Reshaping a minibinder against bacterial phosphate acetyltransferase

The target, phosphate acetyltransferase or possibly one domain of it: MKGLCSTDKYMRAILNKEKGLLPPKAVLSHVTVLSNPNYHKLLVIGDIAVIPAPDLTQKIAITNYVVKTAKAIGIAKPKVAIICATEQMLPHMPACVDAAIISKMADRGQITGCVVDGPLALDVALSKEAAAVKKLVSPVAGDSDCLVFPNLESANVFYKTNTQLCPGAQQAAIVAGAKAPCVLSSRSDSIDTKLNSIALAALTAN

The starting binder, 70 residues long: QSNREIWEEGKAEAQQGSPEGQRLYRKVLRAADEVEREGTDESKMRLFYAMNELARQYAIDSAEKRAANQ

Predicted structure:
Amino acid sequence: MKGLCSTDKYMRAILNKEKGLLPPKAVLSHVTVLSNPNYHKLLVIGDIAVIPAPDLTQKIAITNYVVKTAKAIGIAKPKVAIICATEQMLPHMPACVDAAIISKMADRGQITGCVVDGPLALDVALSKEAAAVKKLVSPVAGDSDCLVFPNLESANVFYKTNTQLCPGAQQAAIVAGAKAPCVLSSRSDSIDTKLNSIALAALTAN
Amino acid sequence: QSNREIWEEGKAEAQQGSPEGQRLYRKVLRAADEVEREGTDESKMRLFYAMNELARQYAIDSAEKRAANQ
Repeated sequence: MKGLCSTDKYMRAILNKEKGLLPPKAVLSHVTVLSNPNYHKLLVIGDIAVIPAPDLTQKIAITNYVVKTAKAIGIAKPKVAIICATEQMLPHMPACVDAAIISKMADRGQITGCVVDGPLALDVALSKEAAAVKKLVSPVAGDSDCLVFPNLESANVFYKTNTQLCPGAQQAAIVAGAKAPCVLSSRSDSIDTKLNSIALAALTAN
Repeated sequence: QSNREIWEEGKAEAQQGSPEGQRLYRKVLRAADEVEREGTDESKMRLFYAMNELARQYAIDSAEKRAANQ
């Protein structure tokens, strides 16, 4: 219990004590902005740290949070990829089912201010060449602004691959879903990462 | 103008601070240093509050700068 989800419990305890009531129905989620020189845009991703296995309602919340964050950093109509292992609608893969529903919800205006496509594998979400090889026609593929992962483990692996193996990568992160965005820093975060995260929280508060 | 440039300009604007913003920035640096030395839950909590205090002050400073320019 105190391992993987301890950040969420710690954050909720602090917010409840310092701001009075944190609504018990609040969906708190971690949103990260990544800058990687090998990709032509910033990436806004969720959830790398707080929600281990999001259900559909939680994935919709994550989708809305990454869209709001992307808009706060200047992306007028974010392109959102719902990440899965494949582009096929496979009924036996719950992540693919969620991705299809979320994509259709966006098409029908139930999720607004963005363009959503999914299921998309990561290569197709980030590479026009990969999308072309697979002959995929998508308004998101190869040009994603936001990535919504099927679970915390996949998002965390992607995040740490960037920070550990990609020279020049930079990041900022907030916790979304409370009355105001919050910064929560790990001890290992550089001062630059902490300052980037503070700025991100300030931009998203407006 | 690219999305990266827009973010860098917005980040720079948010970090240009009032005297209170500058005070809180130094408070964050001190709190971060305390976490490095001590590593206690109390030091981490102090850093958490300082960082969020600064984020709120940056939002205030940014809004006031925009209002003054109208």

The site includes a target helix bearing I191, K194, L195, I198, A199 and L203. On one side lies a patch around L42, I73 and I75; on the other are the loop from C182 to R187 and a helix bearing Y10 and I14. All structures and binding outcomes here are predictions from a modeled interface, not measurements. Each design is built from and compared with the reference, the best design so far, which is initially the starting binder.

What happens when binder helix 3 takes D to V at position 41 and A to H at position 55?

Result: Predicted affinity decreases. Binder D41 has a backbone hydrogen bond with target Y10 and A55 rests against target I198, but the new design cannot be placed reliably. Histidine may be too bulky here, though either mutation could be responsible.

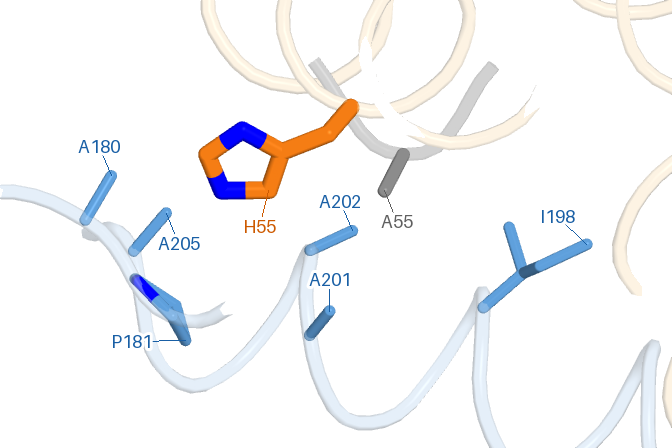
A to H at position 55, overlaid on the earlier pose, with the old side chain gray, the new one orange and target residues including I198 and A202 blue. Dashes in these pictures mark polar contacts in a single prediction; a bond that most other predictions lack is treated as absent in the text.

How does the binder fare with N to Q at position 3 and K to F at position 44?

Result: It is expected to be a much stronger binder and becomes the reference. In helix 1, the longer Q3 keeps target I75, reaches K41 and hydrogen bonds to D145. In helix 3, K44 only grazes target Y10, whereas F44 lies against Y10, S186 and R187. Both mutations plausibly contribute.

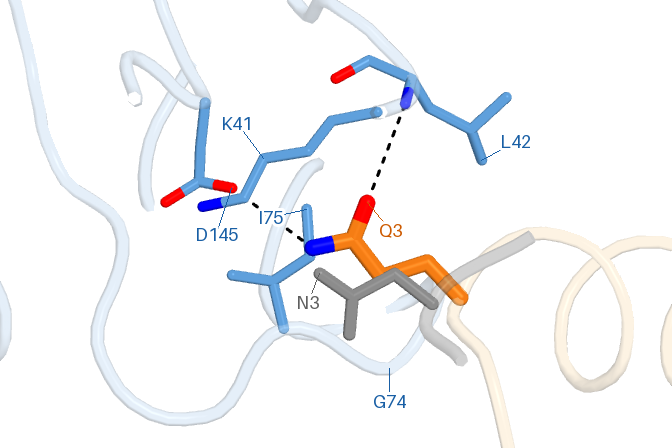
N to Q at position 3, with target K41, I75 and D145.

What follows from A to E at position 14 and F to S at position 44?

Result: A large predicted loss, with no dependable binding geometry. Serine is probably too small to replace the ring against target Y10, S186 and R187. Glutamate also adds bulk and charge to helix 1, where alanine just brushes target A199.

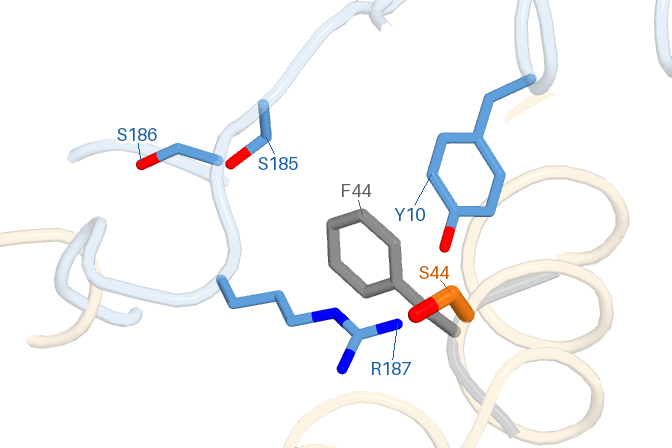
F to S at position 44, overlaid on the earlier pose near target Y10, S186 and R187.

What do F to L at position 48 and R to P at position 56 do?

Result: They are predicted to destabilize the complex greatly, leaving its arrangement uncertain. In the reference, binder F48 contacts target Y10, I14, L184 and S185, and binder R56 forms a salt bridge with target E18. Proline cannot make that bridge and, lacking a backbone NH, may disrupt helix 3.

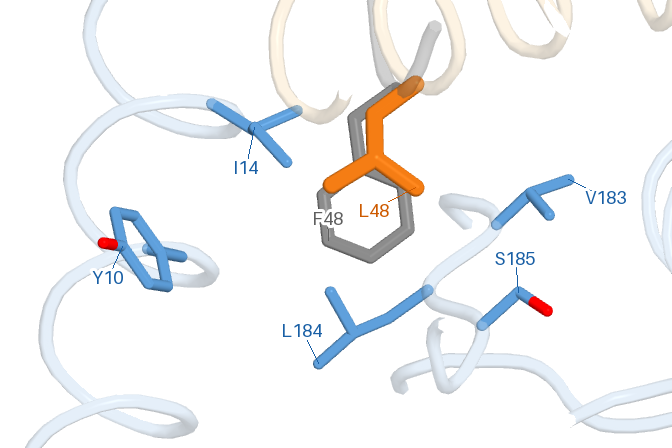
F to L at position 48, with target Y10, I14 and L184.

How about Y to Q at position 58 with R to G at position 66?

Result: This is expected to be a much weaker binder, and it has no trustworthy pose. Binder Y58 covers target I198, a job that polar glutamine probably does poorly. Binder R66 hardly reaches target N206, but flexible glycine could loosen helix 3.

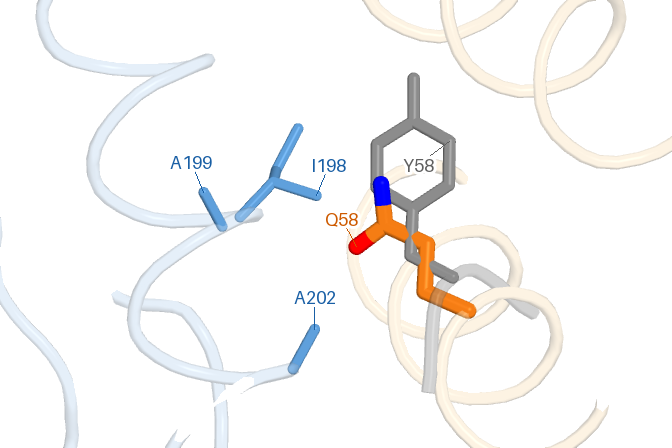
Y to Q at position 58, overlaid on the earlier pose near target I198, A199 and A202.

What is the effect of A to E at position 32 and L to F at position 47?

Result: The pair is expected to hurt. In helix 2, A32 skims target I191, while E32 forms a salt bridge with target K194. Binder position 47 touches that lysine before and after. The contacts do not explain the loss, and an added salt bridge evidently guarantees nothing.

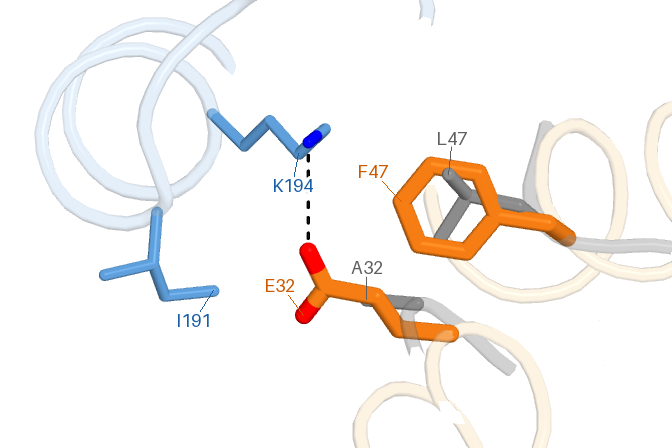
A to E at position 32 and L to F at position 47, with target I191 and K194.

What does Y to R at position 25 do on its own?

Result: Predicted affinity increases, and R25 joins the reference. Either side chain leans from helix 2 onto target L195. Elsewhere, binder W7, A14 and Q15 gain contacts with target V33, L203 and A199 respectively, while binder M51 and A59 lose theirs with V183 and A202. The benefit may be indirect, through better seating of helix 1.

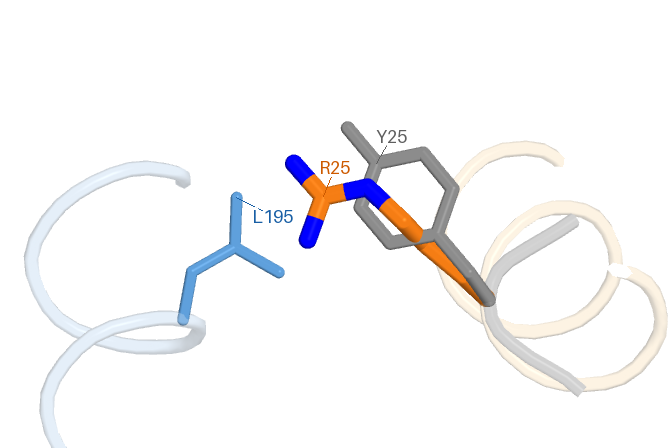
Y to R at position 25, beside target L195.

What happens with Q to N at position 3?

Result: A predicted loss. Binder Q3 now touches target K41, L42 and I75 and hydrogen bonds to D145 and the L42 backbone; N3 retains only I75. Both carry an amide, so glutamine's extra reach is the likely difference.

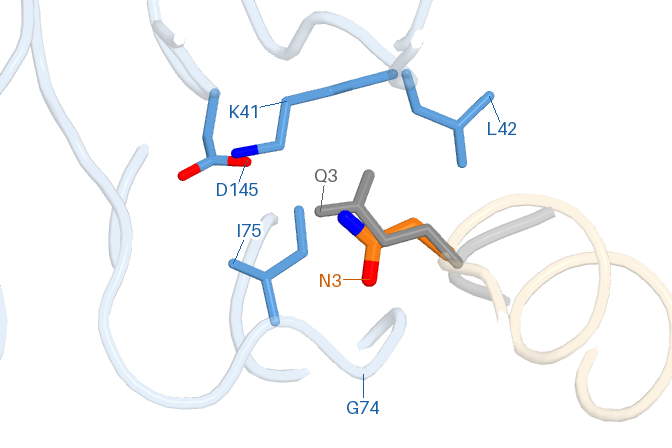
Q to N at position 3, with target K41, L42, I75 and D145.

What if Q to N at position 3 comes with F to K at position 44?

Result: Predicted affinity decreases sharply. Binder N3 again keeps only target I75, and K44 puts a positive charge near target R187, where the ring lay against S186 and R187. The loss exceeds that from N3 alone, suggesting an added cost from repulsion and lost packing.

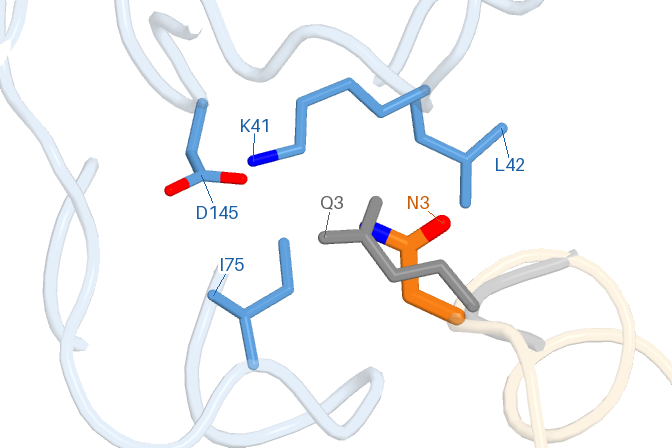
Q to N at position 3, near target K41, L42, I75 and D145.

How do R to I at position 4 and L to V at position 29 affect the complex?

Result: They are predicted to destabilize it. From helix 1, R4 hydrogen bonds to target S35 and the backbone of N36, Y39 and K41. Isoleucine has no side-chain donors and keeps only the contact with target L42. Binder V29, like L29, touches target I191, so position 4 is the likelier cause.

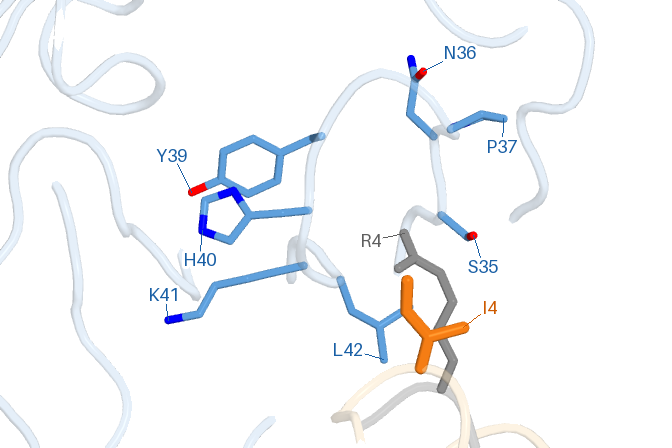
R to I at position 4, with target S35, N36, Y39, K41 and L42.

What comes of Q to V at position 3 and Y to M at position 58?

Result: A large predicted loss. Binder V3 touches target I75 but gives up glutamine's hydrogen bonds. Binder M58 keeps target I198 and adds A199, though a flexible chain may substitute poorly for a ring. The effects cannot be separated.

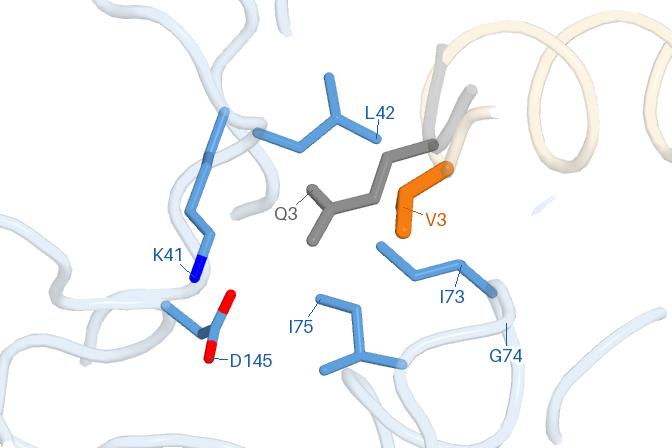
Q to V at position 3, with target L42, I75 and D145.

What about A to Y at position 14 alone?

Result: It is expected to hurt badly. Binder A14 sits against target L203, whereas Y14 meets A199. Along the same helix, Q3 loses target K41 and D145, and W7 loses V33 while gaining N196. The large ring seems to push helix 1 out of place.

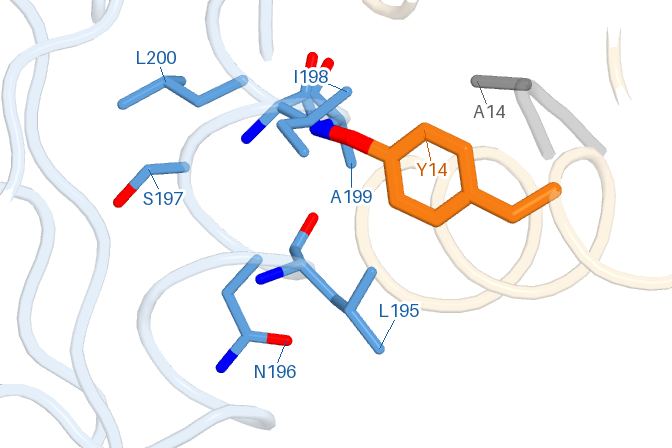
A to Y at position 14, with the old binder overlaid on the new pose near target N196 and A199.

Where do R to Y at position 25 and F to L at position 48 lead?

Result: Predicted affinity is about unchanged, and the reference stands. Binder Y25 keeps target L195, while L48 keeps target Y10 and L184 and adds I14. Since Y25 undoes an earlier gain, leucine appears at least tolerated, which points to proline as the problem in the earlier design containing L48.

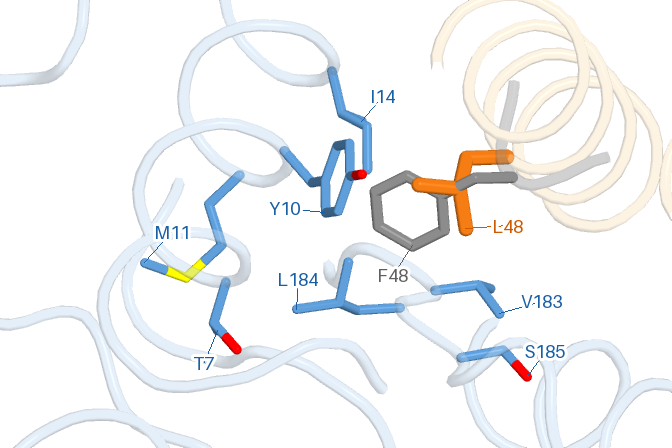
F to L at position 48, among target Y10, I14 and L184.

What happens with D to A at position 41 and N to D at position 52?

Result: The design is expected to be a far weaker binder, and its placement is unresolved. Binder D41 has no consistent partner in the reference, but N52 hydrogen bonds to the target V183 backbone. Aspartate lacks the amide donor and may bury a charge, although an effect of A41 remains possible.

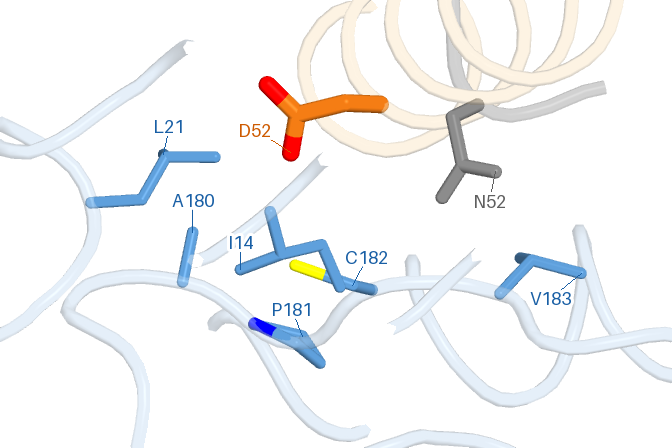
N to D at position 52, with target I14, C182 and V183.

How does the design respond to G to R at position 10 and F to N at position 48?

Result: The pair is predicted to stabilize the complex, and both enter the reference. In helix 1, G10 scarcely meets target L203; R10 lies along I73, G74 and L203 and hydrogen bonds to the K71 and A72 backbone. Binder N48 trades contact with target Y10 and L184 for a hydrogen bond to the S185 backbone. Both side chains suit exposed backbone, and neither can take sole credit.

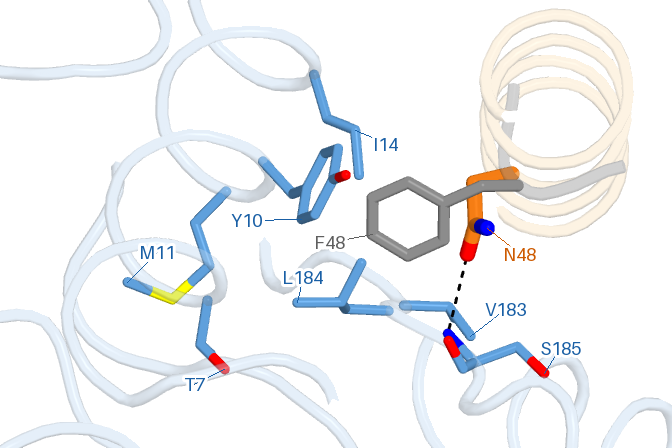
F to N at position 48, with target Y10, L184 and S185.

What do F to L at position 44 and L to I at position 47 bring?

Result: Little predicted change, so neither is kept. Binder L44 holds target S186 and R187, exchanging K2 and S185 for Y10. Binder I47 touches target K194 just as leucine does.

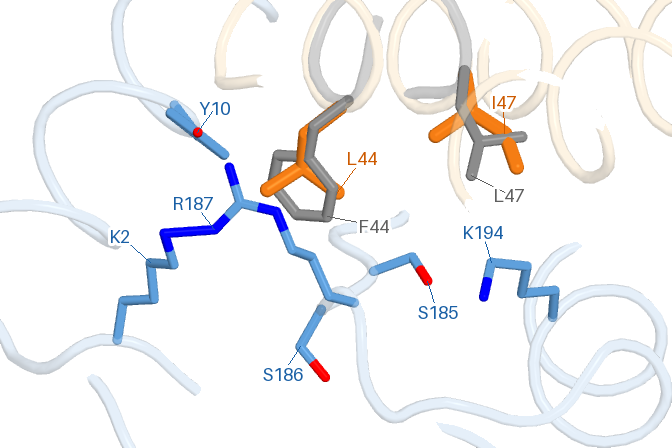
F to L at position 44 and L to I at position 47, with target Y10, R187 and K194.

And F to L at position 44 by itself?

Result: Predicted affinity holds about level, and the reference keeps F44. Leucine makes the same exchange of contacts, suggesting that this position needs hydrophobic bulk but not necessarily a ring.

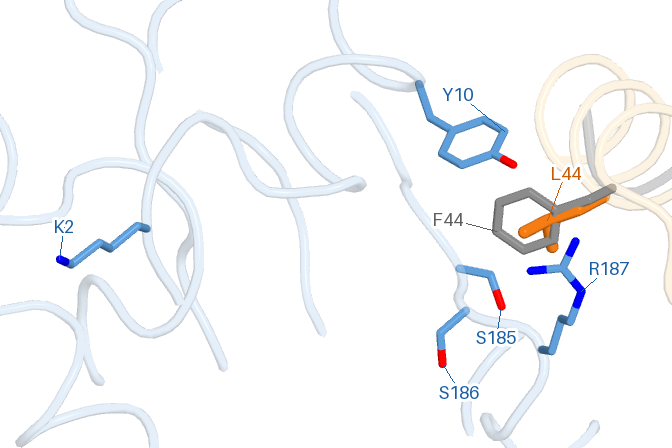
F to L at position 44, with target Y10, S186 and R187.

The best design overall carries Q3, R10, R25, F44 and N48 and is expected to be a much stronger binder than the start: QSQREIWEERKAEAQQGSPEGQRLRRKVLRAADEVEREGTDESFMRLNYAMNELARQYAIDSAEKRAANQ

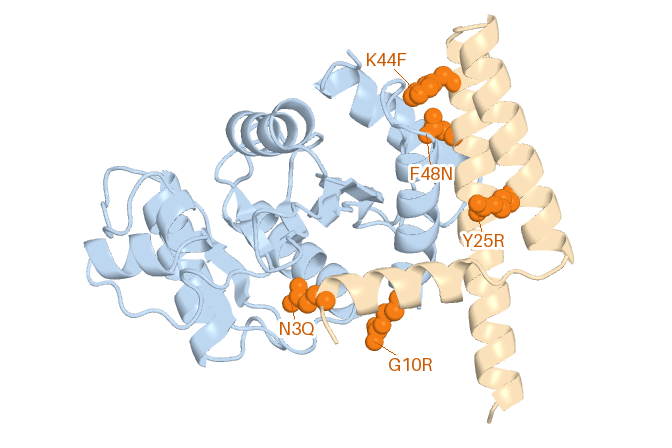
The final complex, with the target pale blue, the binder pale orange and side chains that differ from the start as orange spheres.

In binder helix 1, the predictions favor long hydrogen-bonding side chains: Q3 for target D145 and L42, R4 for target S35 and the following loop, and R10 for the backbone of target K71 and A72. Binder W7, never varied, fills the hydrophobic patch around target L42, I73 and L203, and position 14 does best as a small alanine. In helix 2, arginine is preferred to tyrosine at 25.

In helix 3, they favor F or L at 44 against target S186 and R187, and N52 against the target V183 backbone, while 48 accommodates F, L or N in the combinations tried. Binder M51, L54, A55 and Y58 surround target I198, and binder D41 and R56 pair with target R187 and E18.

The predictions argue most directly against a shorter side chain at 3, a large ring at 14 and lysine at 44. From paired mutations, and so less certainly, they also discourage serine at 44, aspartate at 52, histidine at 55, proline at 56 and replacing R4 or Y58.